The target is a putative Se/S carrier protein-like domain-containing protein from Thermodesulfatator, possibly one domain of it. Its site combines a helical face with a hydrophobic patch on the strands and a neighboring loop.

Target sequence: MKVILLFPSIHYVLKAEKILKKEGVNLDLVPVPKEISSDCGMALEIKKDDLPLALKTLASKNLKPSSCQEKTPQGYQEVIL

Starting antibody Fv: VH: EVQLVESGGVLVKPGGSLKLSCAASGFDLNDYFISWVRQTPEKRLEWVATIFARVNVTYYTDDVKGRFTVSRDNARNNLFLQMSHLRSEDTGIYYCSRATDELALDFWGRGTTLTVSS VL: DIQMTQSPTSLSVSVGETVTITCRISENTENFLAWYQQKEGKSPQLLVYAADNLEDGVPSRFSGSGSGTQYSLKINSLQSEDFGNYYCQHYLNFPATFGGGTKVEIK

Computed backbone of the complex, before any changes:
Amino acid sequence: MKVILLFPSIHYVLKAEKILKKEGVNLDLVPVPKEISSDCGMALEIKKDDLPLALKTLASKNLKPSSCQEKTPQGYQEVIL
Amino acid sequence: EVQLVESGGVLVKPGGSLKLSCAASGFDLNDYFISWVRQTPEKRLEWVATIFARVNVTYYTDDVKGRFTVSRDNARNNLFLQMSHLRSEDTGIYYCSRATDELALDFWGRGTTLTVSS
Amino acid sequence: DIQMTQSPTSLSVSVGETVTITCRISENTENFLAWYQQKEGKSPQLLVYAADNLEDGVPSRFSGSGSGTQYSLKINSLQSEDFGNYYCQHYLNFPATFGGGTKVEIK
């Protein structure tokens, strides 16, 4: 199962990518799905099991996703952080 | 050595179509944000489009949406700007440029000139 | 869209003078701002990124400063090779728009 981490700007996405890669979190940069936003953008995709480590790691660098979305068979659902 | 070489600029009538090319060498263009920027006859710089090929995400300025499309040829390390419904306001020098990881444009090609005129 | 106002539009100066070019922006760009130099007949070249970071190979007489909605490029003791056009650009988000440009020419 996968989750999508959204951030306020492309710069925060790229910063988060660097931080999480250094911690060894497997991630992909992905376009923000149209179901979530009609605006163009990028987000990070990670395994749901890695979410607690990812959030802790980002928080240690004073960084927080603006939204977290879970992929389900019915579409995307917001995960309460 | 990093290089970007634009080509394909010519005189085109209004309403016409044209494909510009950007050949990259010295780096893999899939690893960078690549931008098309045009310079008007009045010397203004206008951002046109940016692609991040690794993620296959492309951004366009509003006045070119639906008329311009960025595409790439992975095998040849080339980027293209497909243009249609060209207007006189599209006249200018078209540059392709590479973005740093800070997203500033650290390398620019020499440009190719498009003229849209009757 | 973020509005960019670059001033002055042109400067007529002598070698050895100090030049300041200003870029005013309609909203906080969080220092995601670059300065470019374009000499006659050439492509633009990056001078400064992230508001105040000098690109490698750029002479130390160039400096960037500012924050929020106002940024400046300063050229100390201008040299003959510094004449040309200068542009600011924000890259906070797309569209990543440019300022209108400043022509720096010999007096």

Numbering is sequential along each chain, and binder residues are marked VH or VL. Every structure and every effect on binding here is computed rather than measured.

At the start, VH Phe33 and Leu103 cover target Ile10 and Leu14, while VH Phe52, Val55 and Val57 in CDR-H2 lie over the strands around target Met42. VL Phe32 and Tyr91 rest against target His11. Each design modifies the baseline, the best sequence so far.

The first design combines VH Phe33Trp and Arg54Ile and is expected to reduce affinity sharply. VH Phe33 sits against target Ile10, Leu14 and Met42, and VH Arg54 forms a salt bridge with target Glu17. Tryptophan may crowd that patch, and isoleucine cannot pair with a charge, but no reliable pose emerges to test either idea.

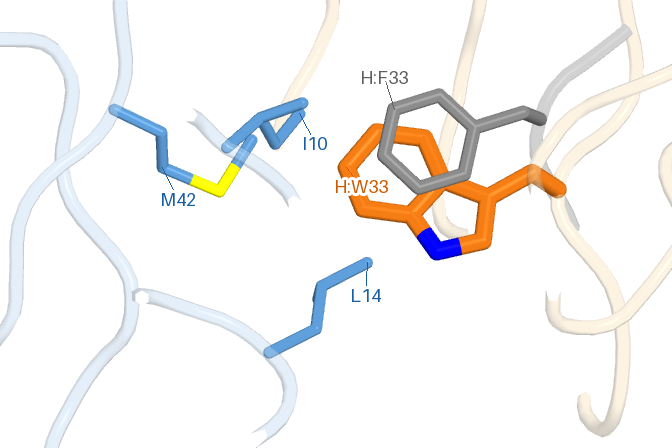
VH Phe33Trp, with the old side chain gray, the new one orange, and target Ile10, Leu14 and Met42 blue. Only one of the repeated predictions is pictured each time, with dashes for its possible hydrogen bonds; the text follows the consensus of the predictions, so the two can differ.

Swapping in VH Phe52Val, Tyr59Phe and Leu103Phe with VL Asn93Asp is computed to be unfavorable. The VH swaps alter side chains that meet the target's strands, loop and helix, respectively, while the VL swap adds a charge near target Ile10. The binder's placement becomes uncertain, leaving the cause open.

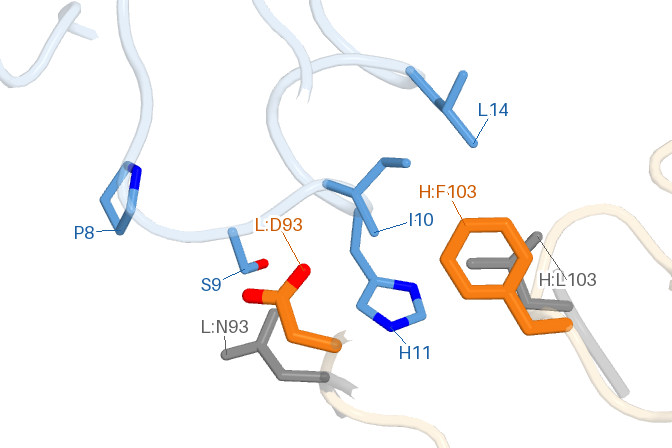
VH Leu103Phe and VL Asn93Asp near target Ser9, Ile10, His11 and Leu14.

With VH Phe52Tyr and Glu102Phe plus VL Asn31Gly and Leu92Ala, the computed result is strongly unfavorable. Of these positions, only VH Phe52 makes substantial contact, with target Leu29 and Met42. A hydroxyl might suit that nonpolar surface poorly, though there is no dependable structure to show it.

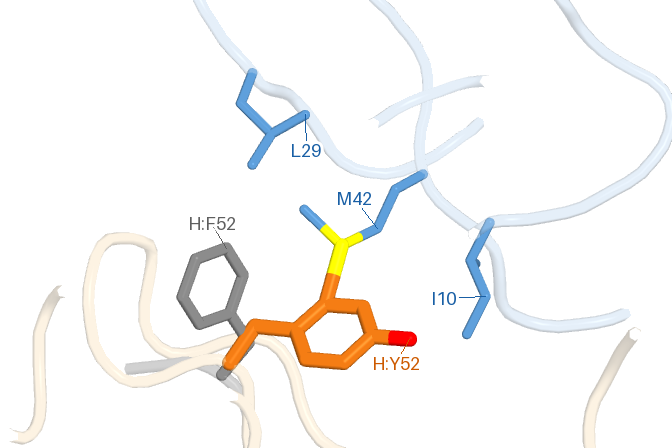
VH Phe52Tyr beside target Ile10, Leu29 and Met42.

Pairing VH Ala53Lys with VL Leu92Ser is expected to enhance affinity, and this design becomes the baseline. Where alanine had no steady contact, VH Lys53 lays its chain against target Leu29 and forms a salt bridge with target Glu17. The pose shifts: VH Arg54 gives up that bridge but escapes the like charge of target Lys21, and VH Tyr59 gains a hydrogen bond to the backbone of target Gly41. VL Ser92 only grazes target His11, yet either swap could drive the rearrangement.

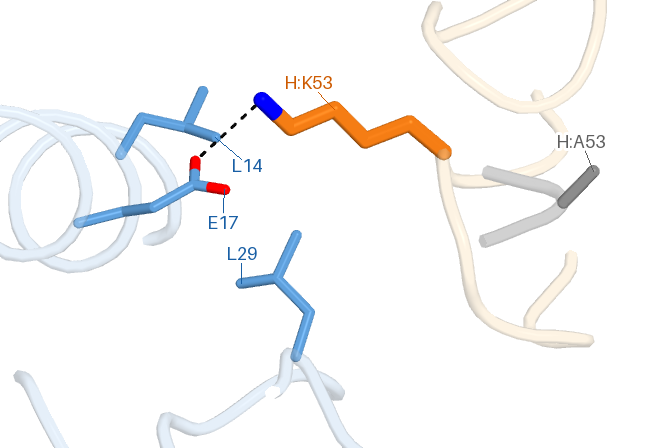
VH Ala53Lys with target Leu14, Glu17 and Leu29, the old binder overlaid on the new pose.

Next come VH Tyr59Leu and VL Glu30Gly, Phe32Gln and Tyr91Asn, together expected to reduce affinity. VH Leu59 has no hydroxyl to offer target Gly41, and VL Asn91 loses both the packing and the backbone hydrogen bond with target His11. Neighboring CDR-L3 residues pick up contacts with target Ser9, Ile10 and His11, apparently too little to compensate.

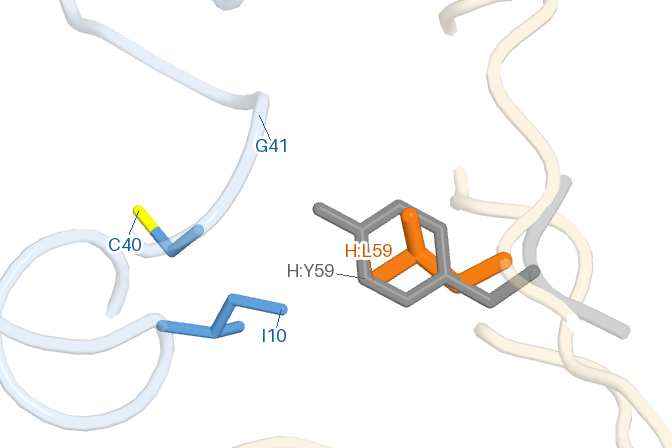
VH Tyr59Leu near target Ile10, Cys40 and Gly41.

A design carrying VH Arg54Ser, Val55Ala, Tyr59Lys and Leu103Phe is computed to be highly unfavorable. It shortens the side chains covering target Leu29, Val30 and Pro31, replaces the tyrosine at the loop and adds bulk against the helix. Lost packing is plausible, but the model cannot place the binder confidently.

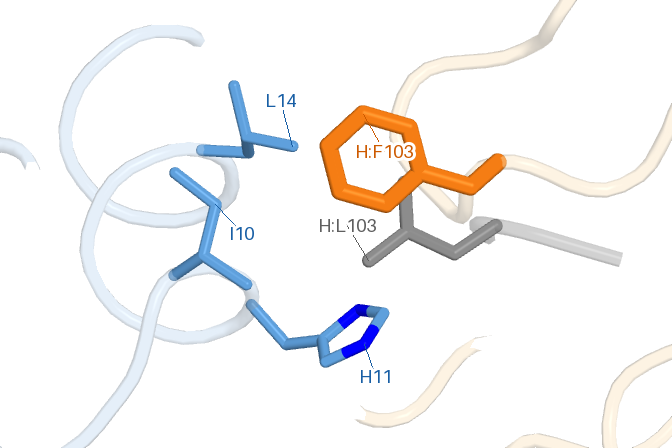
VH Leu103Phe with target Ile10, His11 and Leu14.

The combination of VH Thr100Asn and Asp106Glu with VL Phe32Tyr and Glu55Ala is computed to be favorable, and all four swaps join the baseline. VL Tyr32 keeps an aromatic ring against target His11, while the other three positions have no steady target contact before or after. VH Val55 regains contact with target Met42, but the contacts do not clearly explain the gain.

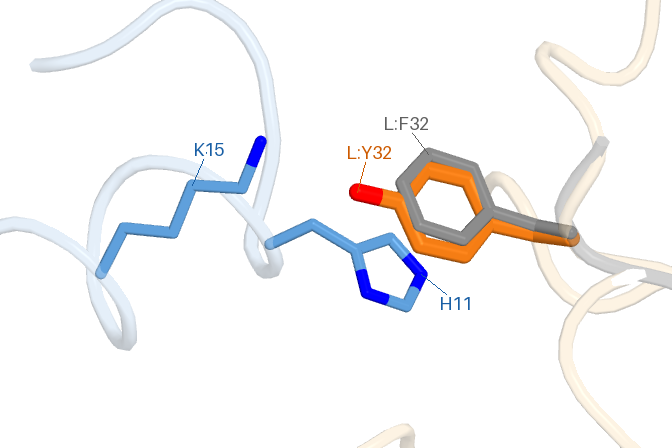
VL Phe32Tyr beside target His11 and Lys15.

Introducing VH Phe33Met and Asp101Trp with VL Tyr32Ser and Tyr91Leu is expected to reduce affinity greatly. VH Met33 keeps target Met42 but lets go of Ile10 and Leu14, and VH Trp101 merely brushes the latter. Target His11 loses both aromatic partners and its hydrogen bond as the pose shifts. Together these losses suggest that broad rings help hold the helix.

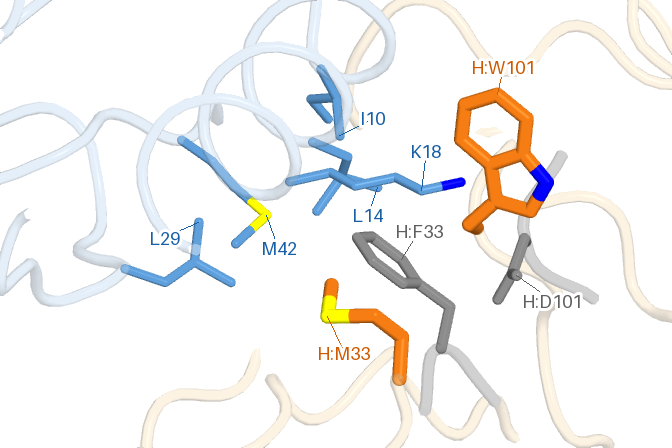
VH Phe33Met and Asp101Trp with target Ile10, Leu14, Lys18 and Met42.

For VH Val57Phe with Leu103Phe, the computed effect is strongly unfavorable. VH Phe57 still meets target Pro31, but VH Phe103 trades target Ile10 and His11 for Met42. In the shifted pose, VH Phe33 and Phe52 also lose target Ile10, so the extra bulk seems to displace the binder from that part of the helix.

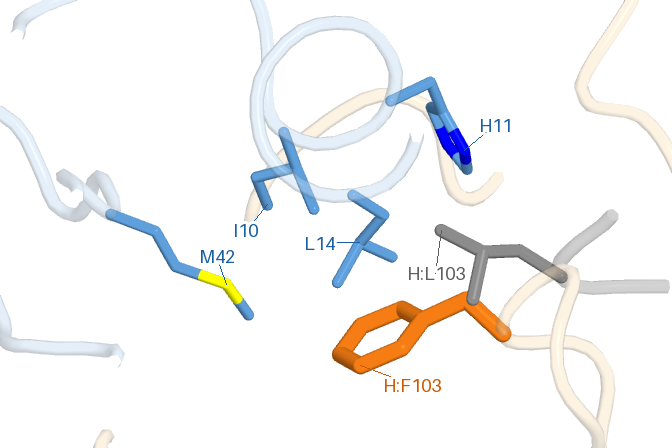
VH Leu103Phe among target Ile10, His11, Leu14 and Met42.

VH Glu102Ser with VL Asn93Lys is expected to leave affinity about the same, and the baseline stands. VH residue 102 skims target His11 either way, and the VL swap loses only a glancing contact with target Asp39. Both positions appear peripheral.

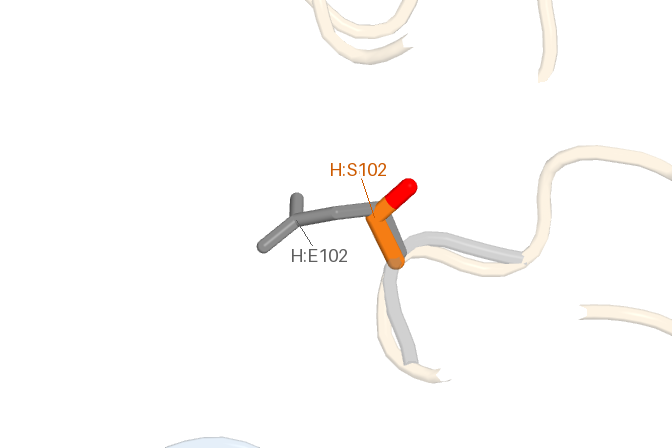
VH Glu102Ser, with no target residue close enough to draw.

The related design, VH Glu102Asn with VL Asn93Lys, is computed to be neutral and is not kept. VH Asn102 also just skims target His11, suggesting that the glutamate's charge matters little here.

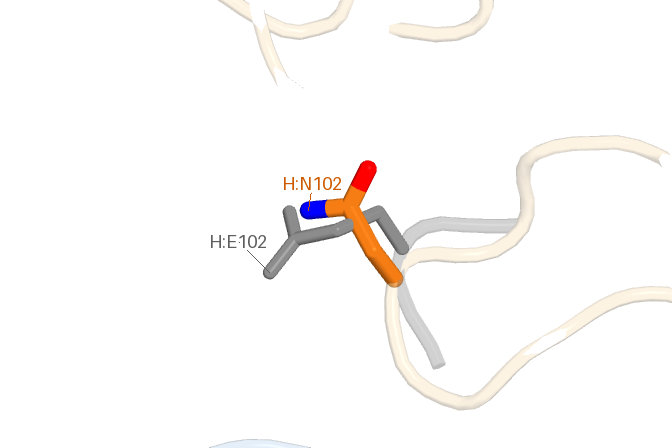
VH Glu102Asn, with no target residue within drawing range.

Together, VH Val57Leu and Leu103Trp with VL Tyr32Val and Tyr91Leu are expected to reduce affinity severely. In the baseline, the last three positions all press against target His11. Enlarging one while removing two rings probably spoils that fit, although the new pose is too uncertain to read.

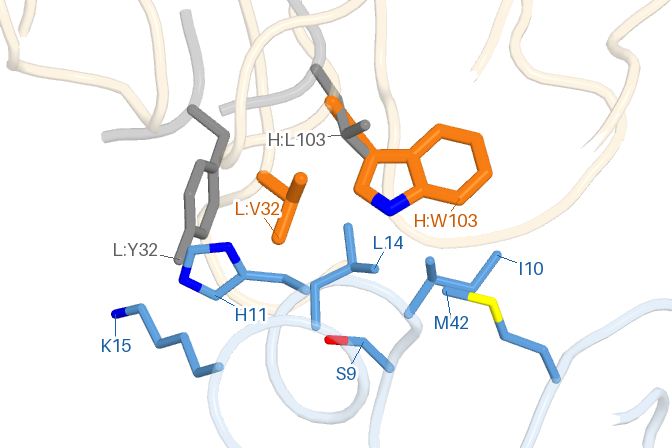
VH Leu103Trp and VL Tyr32Val near target Ile10, His11, Leu14 and Lys15.

With VH Lys53Leu and Glu102Ser plus VL Thr29Val and Asn31Gly, expected affinity is essentially unchanged, so the baseline stays. The VL positions make no steady contact, and VH Leu53 loses both the salt bridge to target Glu17 and the packing on target Leu29. That cautions against crediting the earlier gain to the bridge: an attractive contact may be dispensable.

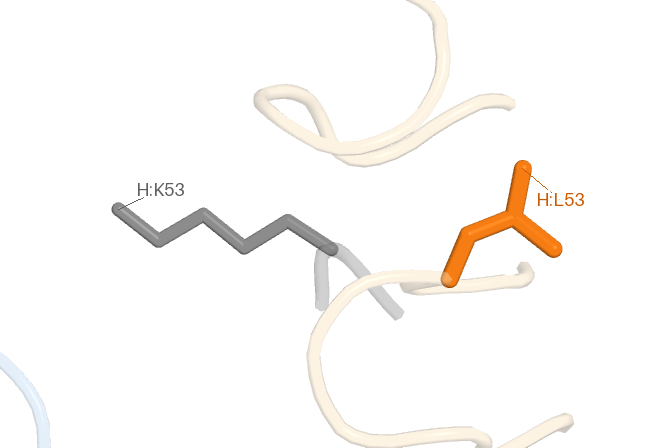
VH Lys53Leu, the old binder overlaid on the new pose, with no target residue near enough to draw.

Combining VH Tyr59Leu and VL Tyr32Asp is computed to be very unfavorable. One swap removes the hydrogen-bonding partner of target Gly41, and the other replaces a ring on target His11 with a small, charged group that is costly to bury. No trustworthy pose results, and either could be responsible.

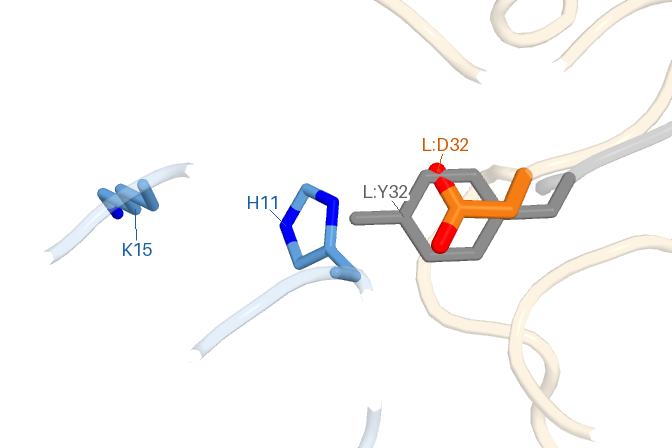
VL Tyr32Asp beside target His11 and Lys15.

The design with VH Phe52Ala and Glu102Ser is expected to enhance affinity and becomes the baseline. VH Ala52 keeps target Met42, which VH Val57 now also meets. Target Ile10 loses contact with VH residues 52 and 103 but gains VH Tyr59, while VH Ser102 stays peripheral. Removing the ring may let its neighbors settle closer. However, neither swap is tested alone, and VH Phe52Val belongs to an unfavorable combination, so a smaller residue is no guarantee.

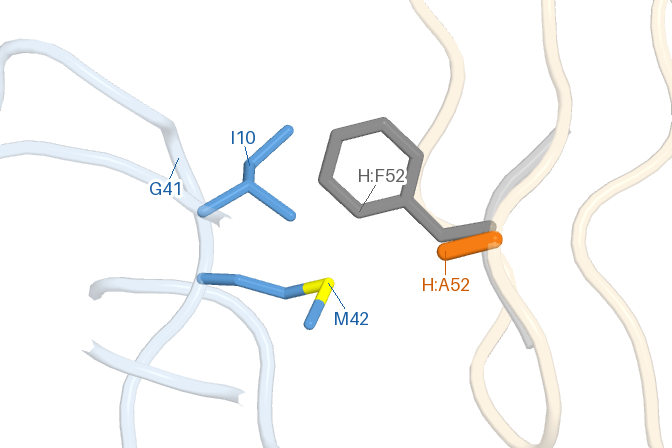
VH Phe52Ala with target Ile10, Gly41 and Met42.

This is the best design overall, with predicted binding far better than at the start. It carries VH Phe52Ala, Ala53Lys, Thr100Asn, Glu102Ser and Asp106Glu, and VL Phe32Tyr, Glu55Ala and Leu92Ser.

Final sequence: VH: EVQLVESGGVLVKPGGSLKLSCAASGFDLNDYFISWVRQTPEKRLEWVATIAKRVNVTYYTDDVKGRFTVSRDNARNNLFLQMSHLRSEDTGIYYCSRANDSLALEFWGRGTTLTVSS VL: DIQMTQSPTSLSVSVGETVTITCRISENTENYLAWYQQKEGKSPQLLVYAADNLADGVPSRFSGSGSGTQYSLKINSLQSEDFGNYYCQHYSNFPATFGGGTKVEIK

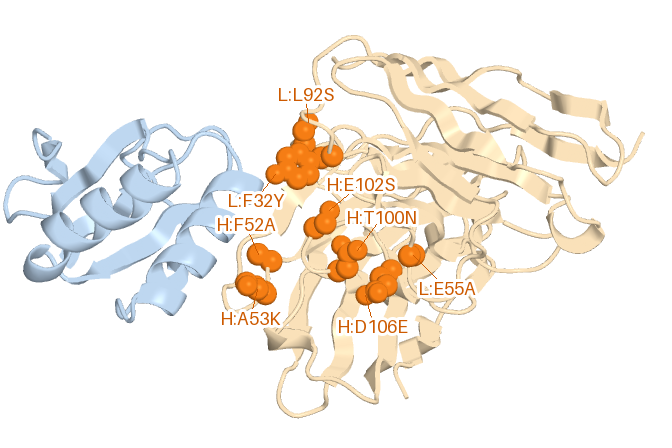
The final complex, with the target pale blue, the binder pale orange and side chains that differ from the start as orange spheres.

The predictions favor a closely fitted, mostly hydrophobic surface. At the helix, that means aromatic rings at VL 32 and 91 around target His11, leucine at VH 103, VL Phe94 on target Ile10, and VH Phe33 spanning target Ile10, Leu14 and Met42. Over the strands, they favor compact residues, VH Ala52, Val55 and Val57, with VH Tyr59 packing on target Ile10 and hydrogen bonding to the loop backbone, now at target Cys40. VH Lys53 suits target Glu17 but appears optional, and VH 102 accepts small polar residues. Although the evidence comes from combined swaps, the predictions argue against large aromatics at VH 103, replacing VH Phe33 or Tyr59, and stripping the rings from around target His11.